# Nanobody mutations at the interface with a bacterial MerR family transcriptional regulator

Target, a bacterial MerR family transcriptional regulator: MTQRRLSKAVGIGTASRLTDVEVHTLRYWEDEFGGLLDPIRTEGGQRRYRPEDIDLIERIKGLLRDEMLTIPGARRRLVEEAQAA

Starting nanobody, numbered sequentially rather than by an antibody scheme: QVQLQESGGGLVQPGGSLRLSCAASGSTSSINMMGWYRQTPGNQRELVATISDGGRTYYADSLKGRFTISRENAENTVYLQMNSLKPEDTAIYYCKYRLIRRGDIFDDYWGQGTQVTVSS

This is the structural model for those sequences.
């Protein structure tokens, strides 16, 4: 990972503000959507969210909060979308 | 426990209208979402529309403004106004209630369904 790529990544507090998703929910989604939502970790253990991680958080919001899918259902939808691309 | 009572289904000619209702009772919460789904034989339930406790709505793209979801919070009741009905709208329509606990932790409840039949 180059330093320029890391400079576009944001911490969890900024990711929370950008997406309007609470910090504890972002941590929960990291657990539930492992393998899909995998933010970078610094040496100090802090999460860094790249622009594509922010886009995925917005997609998860739509699946859970607009379409009212279950978390397993949303995970299946995301896997299917990734395989079709 | 949340119980859902659906009503308003029936037989209607193409181009006609129906209004579905669903009342939630029991251990409800002011922090919730409600919605309508439909199912034809051999297929998965598909989204029709959802509405949050604050009134934010979401619709499946295929409906193109023919259906309107609304709610009455004092009665924990959601409505689906269906206009310009087509034979392909024939399905069992299910009410869904989502009780929202901390974060995105949910308890989901489904109604028994109400049949809508659109035929010439």
């Amino acid at each position: 990972m180059t330093q320029r790529r890391l400079s576009k990544a944001v911490g969890i507090g900024t990711a929370s503000r950008l997406t309007d998703v609470e910090v504890h929910t972002l941590r929960y989604w990291e657990d539930e959507f492992g393998g899909l939502l995998d933010p970078i970790r610094t040496e100090g253990g802090q999460r860094r969210y790249r622009p594509e991680d922010i886009d995925l958080i917005e997609r998860i919001k739509g699946l859970l909060r607009d379409e009212m899918l279950t978390i397993p259902g949303a995970r299946r939808r995301l896997v299917e979308e990734a395989q079709a691309a | 426990q949340v119980q859902l009572q659906e009503s308003g289904g029936g037989l209607v000619q193409p181009g006609g209208s129906l209004r579905l209702s669903c009342a939630a009772s029991g251990s409800t919460s002011s922090i919730n979402m409600m919605g309508w789904y439909r199912q034809t034989p051999g297929n998965q339930r598909e989204l029709v529309a959802t509405i949050s406790d604050g009134g934010r709505t979401y619709y499946a793209d295929s409906l193109k403004g023919r259906f309107t979801i609304s709610r009455e919070n004092a009665e924990n009741t959601v409505y689906l106004q269906m206009n310009s009905l087509k034979p392909e709208d024939t399905a069992i329509y299910y009410c869904k209630y989502r009780l929202i606990r901390r974060g995105d932790i949910f308890d989901d409840y489904w109604g028994q369904g109400t049949q809508v039949t659109v035929s010439s």

All structures and binding effects described here came from computation, not from measurement.

## The CDR1 and CDR2 surface

Design 1 changed nanobody Met33 to Asn in CDR1 and Thr50 to Gly in CDR2. Predicted binding was far weaker than for the starting sequence, which remained the current lead. Met33 had rested against target Arg65 and Met68, while Thr50 had touched the same methionine and hydrogen-bonded to the backbone of target Asp66. The mutant could not be placed reliably, possibly because both mutations removed packing surface around target Met68.

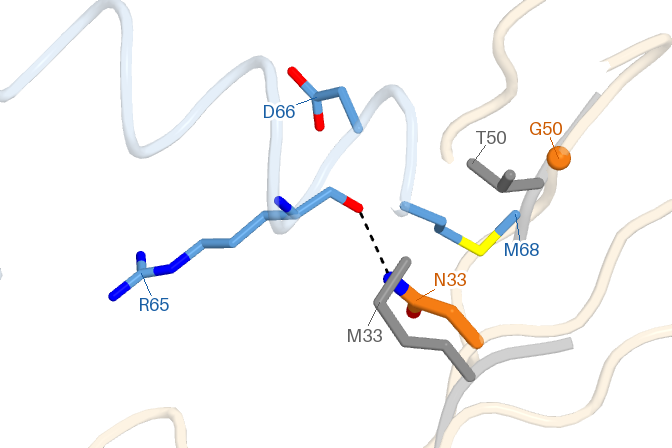
Met33 to Asn and Thr50 to Gly near target Arg65, Asp66 and Met68, with old side chains in gray, new ones in orange and target residues in blue. Here and below, any dashes link polar atoms that lie close in one sampled model; the description keeps to bonds found in a majority of the models.

## CDR3 and its surroundings

Design 2 carried Leu99 to Met and Ile105 to Arg, both in CDR3. The modelled interface improved, and this became the current lead. Neither residue at position 99 made a persistent target contact, whereas Arg105, like the isoleucine, lay against target Tyr28. Arginine can offer an aromatic ring both a long aliphatic stem and a flat cationic group, which may have helped, although an indirect contribution from Met99 could not be excluded.

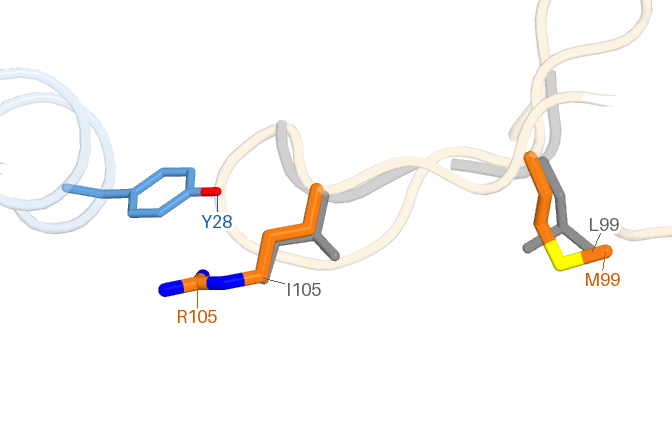
Ile105 to Arg and Leu99 to Met, shown with target Tyr28.

Design 3 introduced Lys96 to Val and Asp104 to Glu in CDR3. Computed binding went up, and both mutations were carried forward. Val96 kept the packing against target Met68 but gave up the lysine's hydrogen bond to that residue's backbone. Glu104 retained the contact with target Thr25 and the salt bridge to target Arg65, and now also packed against the arginine. Either a nonpolar neighbor for the methionine or the longer reach of glutamate could have accounted for the gain.

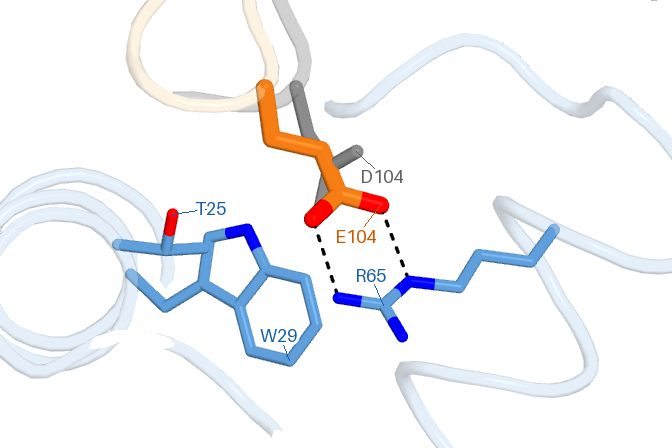
Asp104 to Glu beside target Thr25, Trp29 and Arg65.

Design 4 combined Gly35 to Ser in CDR1 with Gly103 to Lys in CDR3. It was strongly disfavored by the calculation and was dropped. Gly35 had only grazed target Met68, and Gly103 had lightly brushed target His24, Thr25 and Tyr28. No dependable complex emerged for the mutant. One or both glycines may have occupied a tight space or allowed a backbone shape that larger residues resist.

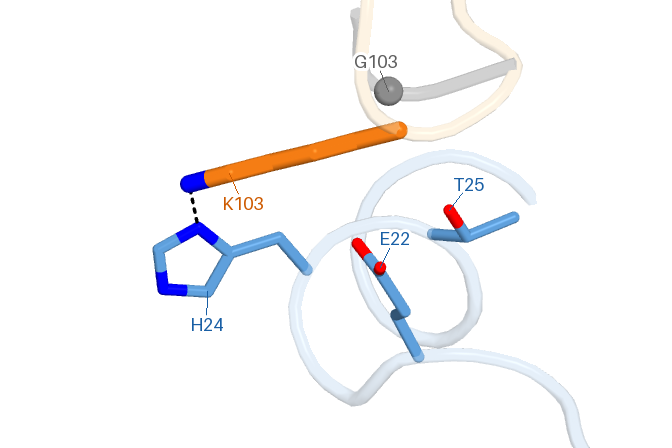
Gly103 to Lys near target Glu22, His24 and Thr25.

## CDR2 and the tip of CDR3

In design 5, CDR2 received Arg56 to Ser and Tyr58 to Leu. Computed binding fell sharply, so design 3 stayed the current lead. Arg56 had formed a salt bridge with target Asp66, and Tyr58 had covered target Asp66 and Glu67. The new binding mode was uncertain, but serine cannot supply the positive charge and leucine lacks the broad ring, so either loss could have mattered.

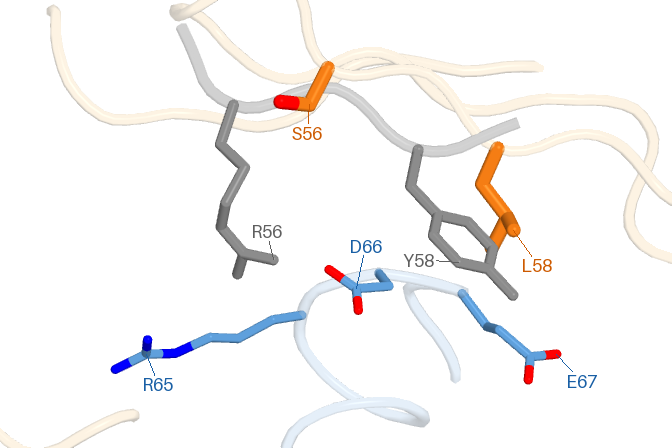
Tyr58 to Leu and Arg56 to Ser with target Arg65, Asp66 and Glu67.

Design 6 changed Glu104 to Asp and Arg105 to Ile, restoring the starting residues at both positions. Predicted binding was weaker, and neither reversion was kept. Asp104 held the salt bridge to target Arg65, but its packing moved from target Thr25 and Arg65 to Tyr28. Ile105 no longer engaged that tyrosine steadily. This suggested that at least one of Glu104 and Arg105 was contributing to the current lead.

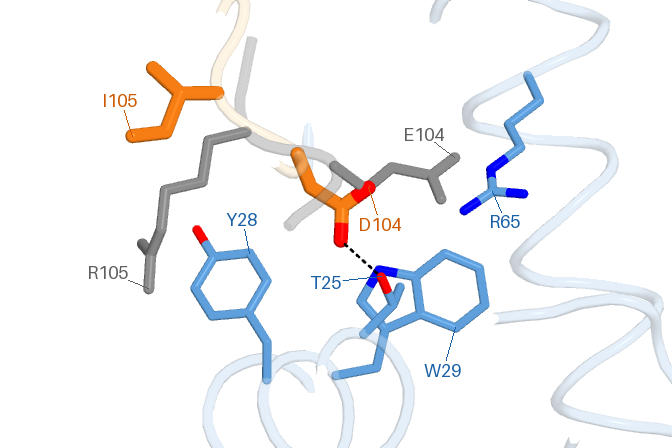
Glu104 to Asp and Arg105 to Ile among target Thr25, Tyr28, Trp29 and Arg65.

Design 7 paired Tyr58 to Pro in CDR2 with Phe106 to Thr in CDR3. The modelled interface deteriorated severely, leaving the current lead unchanged. The tyrosine had lain across target Asp66 and Glu67, and the phenylalanine against target Leu64. With both rings gone, the calculation found no trustworthy arrangement. Proline may also have distorted the local backbone.

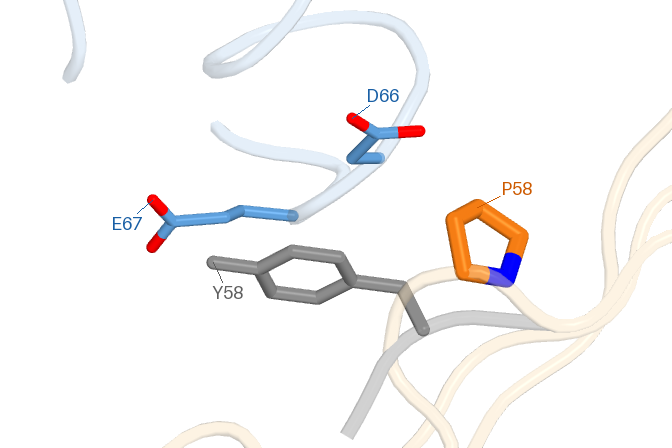
Tyr58 to Pro, superimposed on the earlier design's pose, with target Asp66 and Glu67.

Design 8, with Thr50 to Arg and Gly103 to Trp, was heavily disfavored by the calculation and was set aside. Thr50 had sat against target Met68 while bonding to the target Asp66 backbone, and Gly103 had skimmed the target helix bearing His24, Thr25 and Tyr28. The mutant's contacts could not be assigned, but crowding was a plausible cause, since both small residues became very large ones.

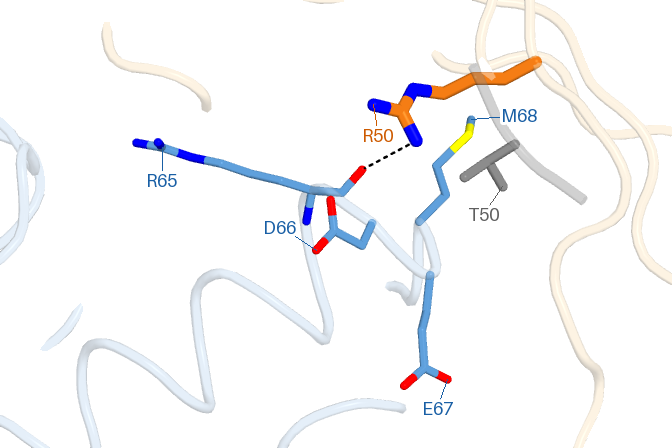
Thr50 to Arg near target Arg65, Asp66, Glu67 and Met68.

## Around target Leu64 to Leu69 and Tyr28

Design 9 brought together Met33 to Asn and Arg105 to Ala. Relative to design 3, which remained the current lead, predicted binding was much weaker. Asn33 still touched target Met68 and exchanged packing on target Arg65 for a hydrogen bond to its backbone. Ala105 lost the contact with target Tyr28. The new hydrogen bond apparently did not make up for shortening both side chains.

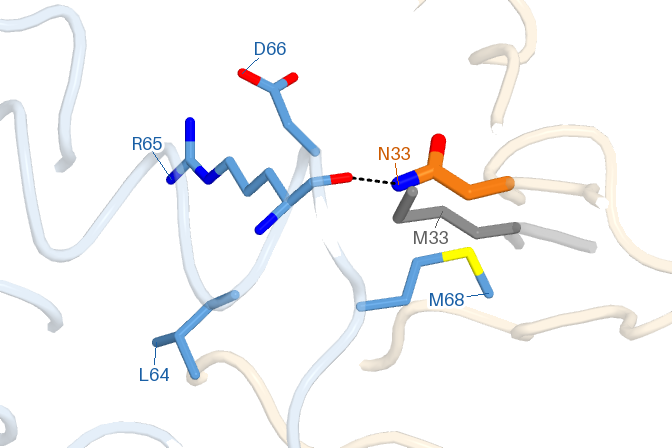
Met33 to Asn with target Leu64, Arg65, Asp66 and Met68.

Design 10 changed Thr50 to Glu and, in CDR3, Arg98 to Ala. Computed binding dropped steeply, and the pair was discarded. Arg98 had hydrogen-bonded to the backbone of target Leu64, Met68 and Leu69, where a helix gives way to a loop, and had also packed against Met68. Arginine suits the free carbonyls typical of a helix end, which an alanine side chain cannot bond to. Glu50 might also have been repelled by target Asp66 and Glu67, but no reliable structure was available to distinguish these explanations.

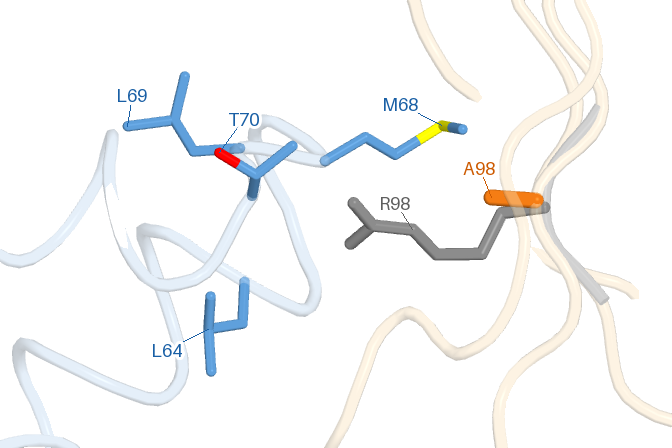
Arg98 to Ala, overlaid on the earlier design's pose, with target Leu64, Met68, Leu69 and Thr70.

With Arg56 to Thr and Arg105 to Ile in design 11, the modelled interface deteriorated greatly, and the current lead stood. Neither new residue kept a steady hold on the target, so the salt bridge to target Asp66 and the packing on target Tyr28 both disappeared. Ile105 had also featured in the milder decline of design 6, hinting at a role for Arg56 without isolating it.

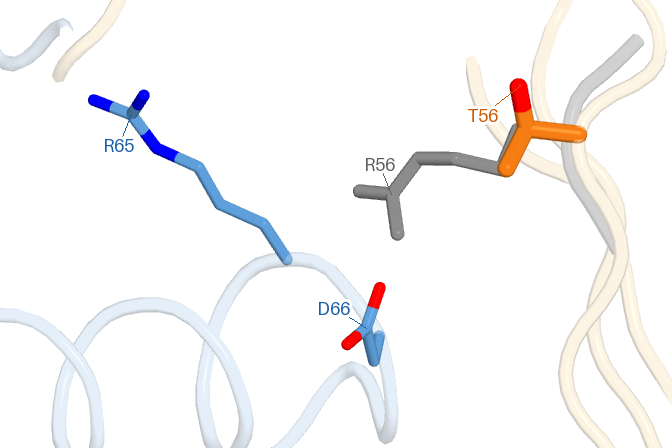
Arg56 to Thr beside target Arg65 and Asp66.

Design 12 carried Met33 to Glu and Arg98 to Val. The calculation strongly disfavored it, and it was not retained. No well-defined complex was obtained. Valine could not reproduce the arginine's hydrogen bonds to the target backbone, and glutamate put a charge where methionine had packed on target Arg65 and Met68. Either change might have been responsible.

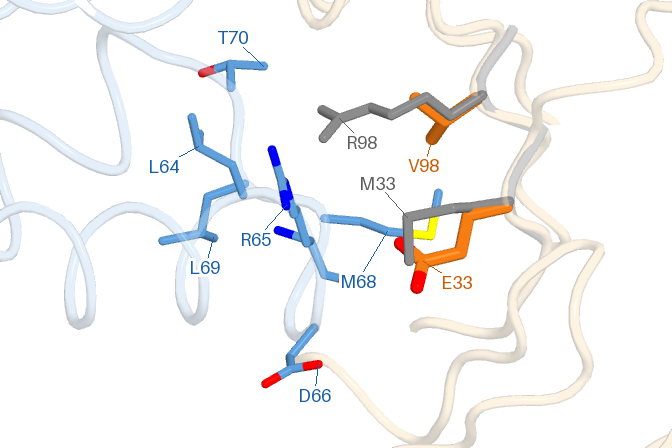
Arg98 to Val and Met33 to Glu, placed on the earlier design's pose, with target Leu64, Arg65, Asp66, Met68, Leu69 and Thr70.

## Nanobody position 58 and CDR3 positions 102 to 106

Design 13 introduced Tyr58 to Asn and Arg105 to Leu. Predicted binding was far weaker, so both mutations were dropped. The original residues had rested on target Asp66 and Glu67 and on target Tyr28, respectively. Their smaller replacements may have covered these patches poorly, although the mutant's placement was too uncertain to show this.

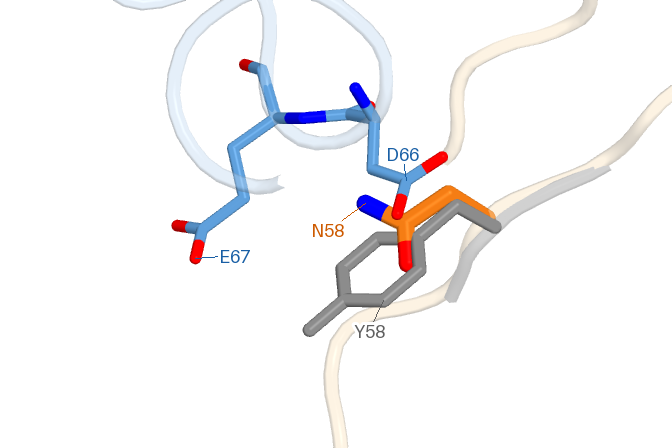
Tyr58 to Asn, mapped onto the earlier design's pose, with target Asp66 and Glu67.

Design 14 combined Tyr58 to His with Phe106 to Met. Computed binding went down, and design 3 continued as the current lead. His58 reached target Asp66 but not Glu67, and Met106 lay against target Ile71 instead of Leu64. Elsewhere, nanobody Glu104 gained packing on target His24 and Tyr28 and a hydrogen bond to Thr25, but lost its salt bridge to Arg65. Nanobody Arg105 also left target Tyr28. CDR3 seemed to have shifted, with new contacts that did not offset the losses.

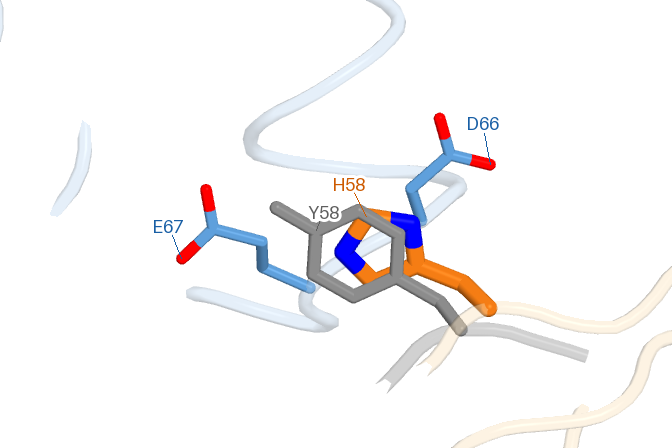
Tyr58 to His next to target Asp66 and Glu67.

Design 15 changed Arg102 to Glu and Glu104 to Gly. Predicted binding was stronger, making this the current lead. Position 102 had no lasting target contact immediately before or after the change. Gly104 gave up the salt bridge and packing with target Arg65 and only grazed target Thr25 and Tyr28. However, the backbone of nanobody Gly103 gained a hydrogen bond to target Thr25, and nanobody Phe106 gained contact with target Ile71. Glycine may have let the loop settle more favorably, though its effect was not separated from the charge reversal at position 102.

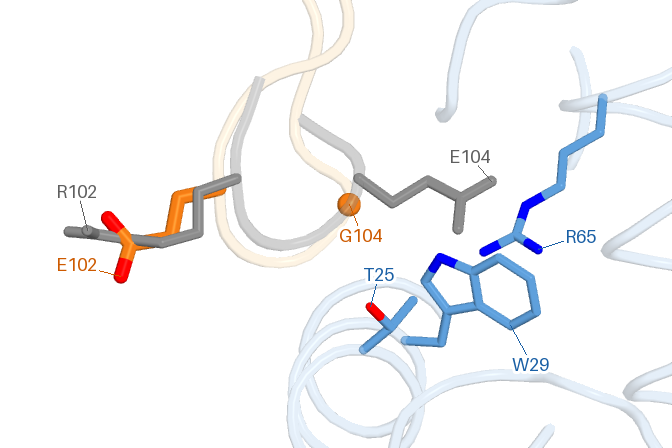
Glu104 to Gly and Arg102 to Glu with target Thr25, Trp29 and Arg65.

Design 16 added Arg105 to His and Phe106 to Leu to design 15. The modelled interface deteriorated, and neither mutation was adopted. His105 still met target Tyr28, but Leu106 only brushed target Leu64 and Ile71, whereas the phenylalanine had packed against Thr70 and Ile71. Looser packing at position 106 was a plausible cause, although histidine may also have been a poorer partner for the tyrosine.

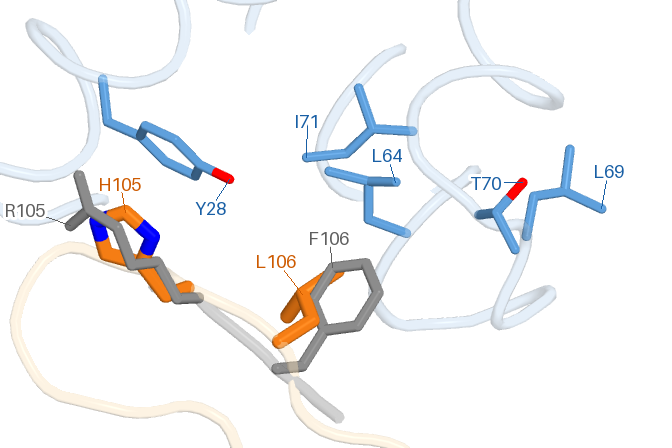
Phe106 to Leu and Arg105 to His with target Tyr28, Leu64, Leu69, Thr70 and Ile71.

## The whole interface

Design 15 was the best overall, with a confidently modelled interface and far stronger predicted binding than the starting nanobody. Its net mutations, all in CDR3, were Lys96 to Val, Leu99 to Met, Arg102 to Glu, Asp104 to Gly and Ile105 to Arg.

Final nanobody: QVQLQESGGGLVQPGGSLRLSCAASGSTSSINMMGWYRQTPGNQRELVATISDGGRTYYADSLKGRFTISRENAENTVYLQMNSLKPEDTAIYYCVYRMIREGGRFDDYWGQGTQVTVSS

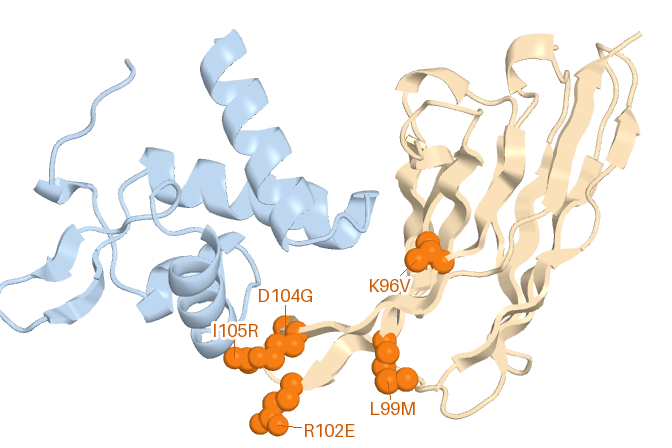
The final complex, with the target in pale blue, the nanobody in pale orange and side chains that differ from the start as orange spheres.

The predictions favored a binder that enclosed target Met68 and bonded to the backbone around it. Nanobody Met33, Thr50 and Val96 supplied uncharged packing surface, and Arg98 supplied hydrogen-bond donors for the helix end. Target Asp66 and Glu67 were best matched by a cationic Arg56 and an aromatic Tyr58, supported by framework Tyr37 and Leu47, which were never varied. In CDR3, the calculation preferred glycines at positions 103 and 104 near target Thr25, arginine at 105 against target Tyr28, and phenylalanine at 106 against target Thr70 and Ile71. A salt bridge from position 104 was dispensable.

Designs were disfavored when they replaced nanobody Met33, Thr50, Arg56, Tyr58, Arg98, Arg105 or Phe106, or enlarged Gly35 or Gly103. Because every design carried paired mutations, these preferences were better established for the combinations than for any single residue.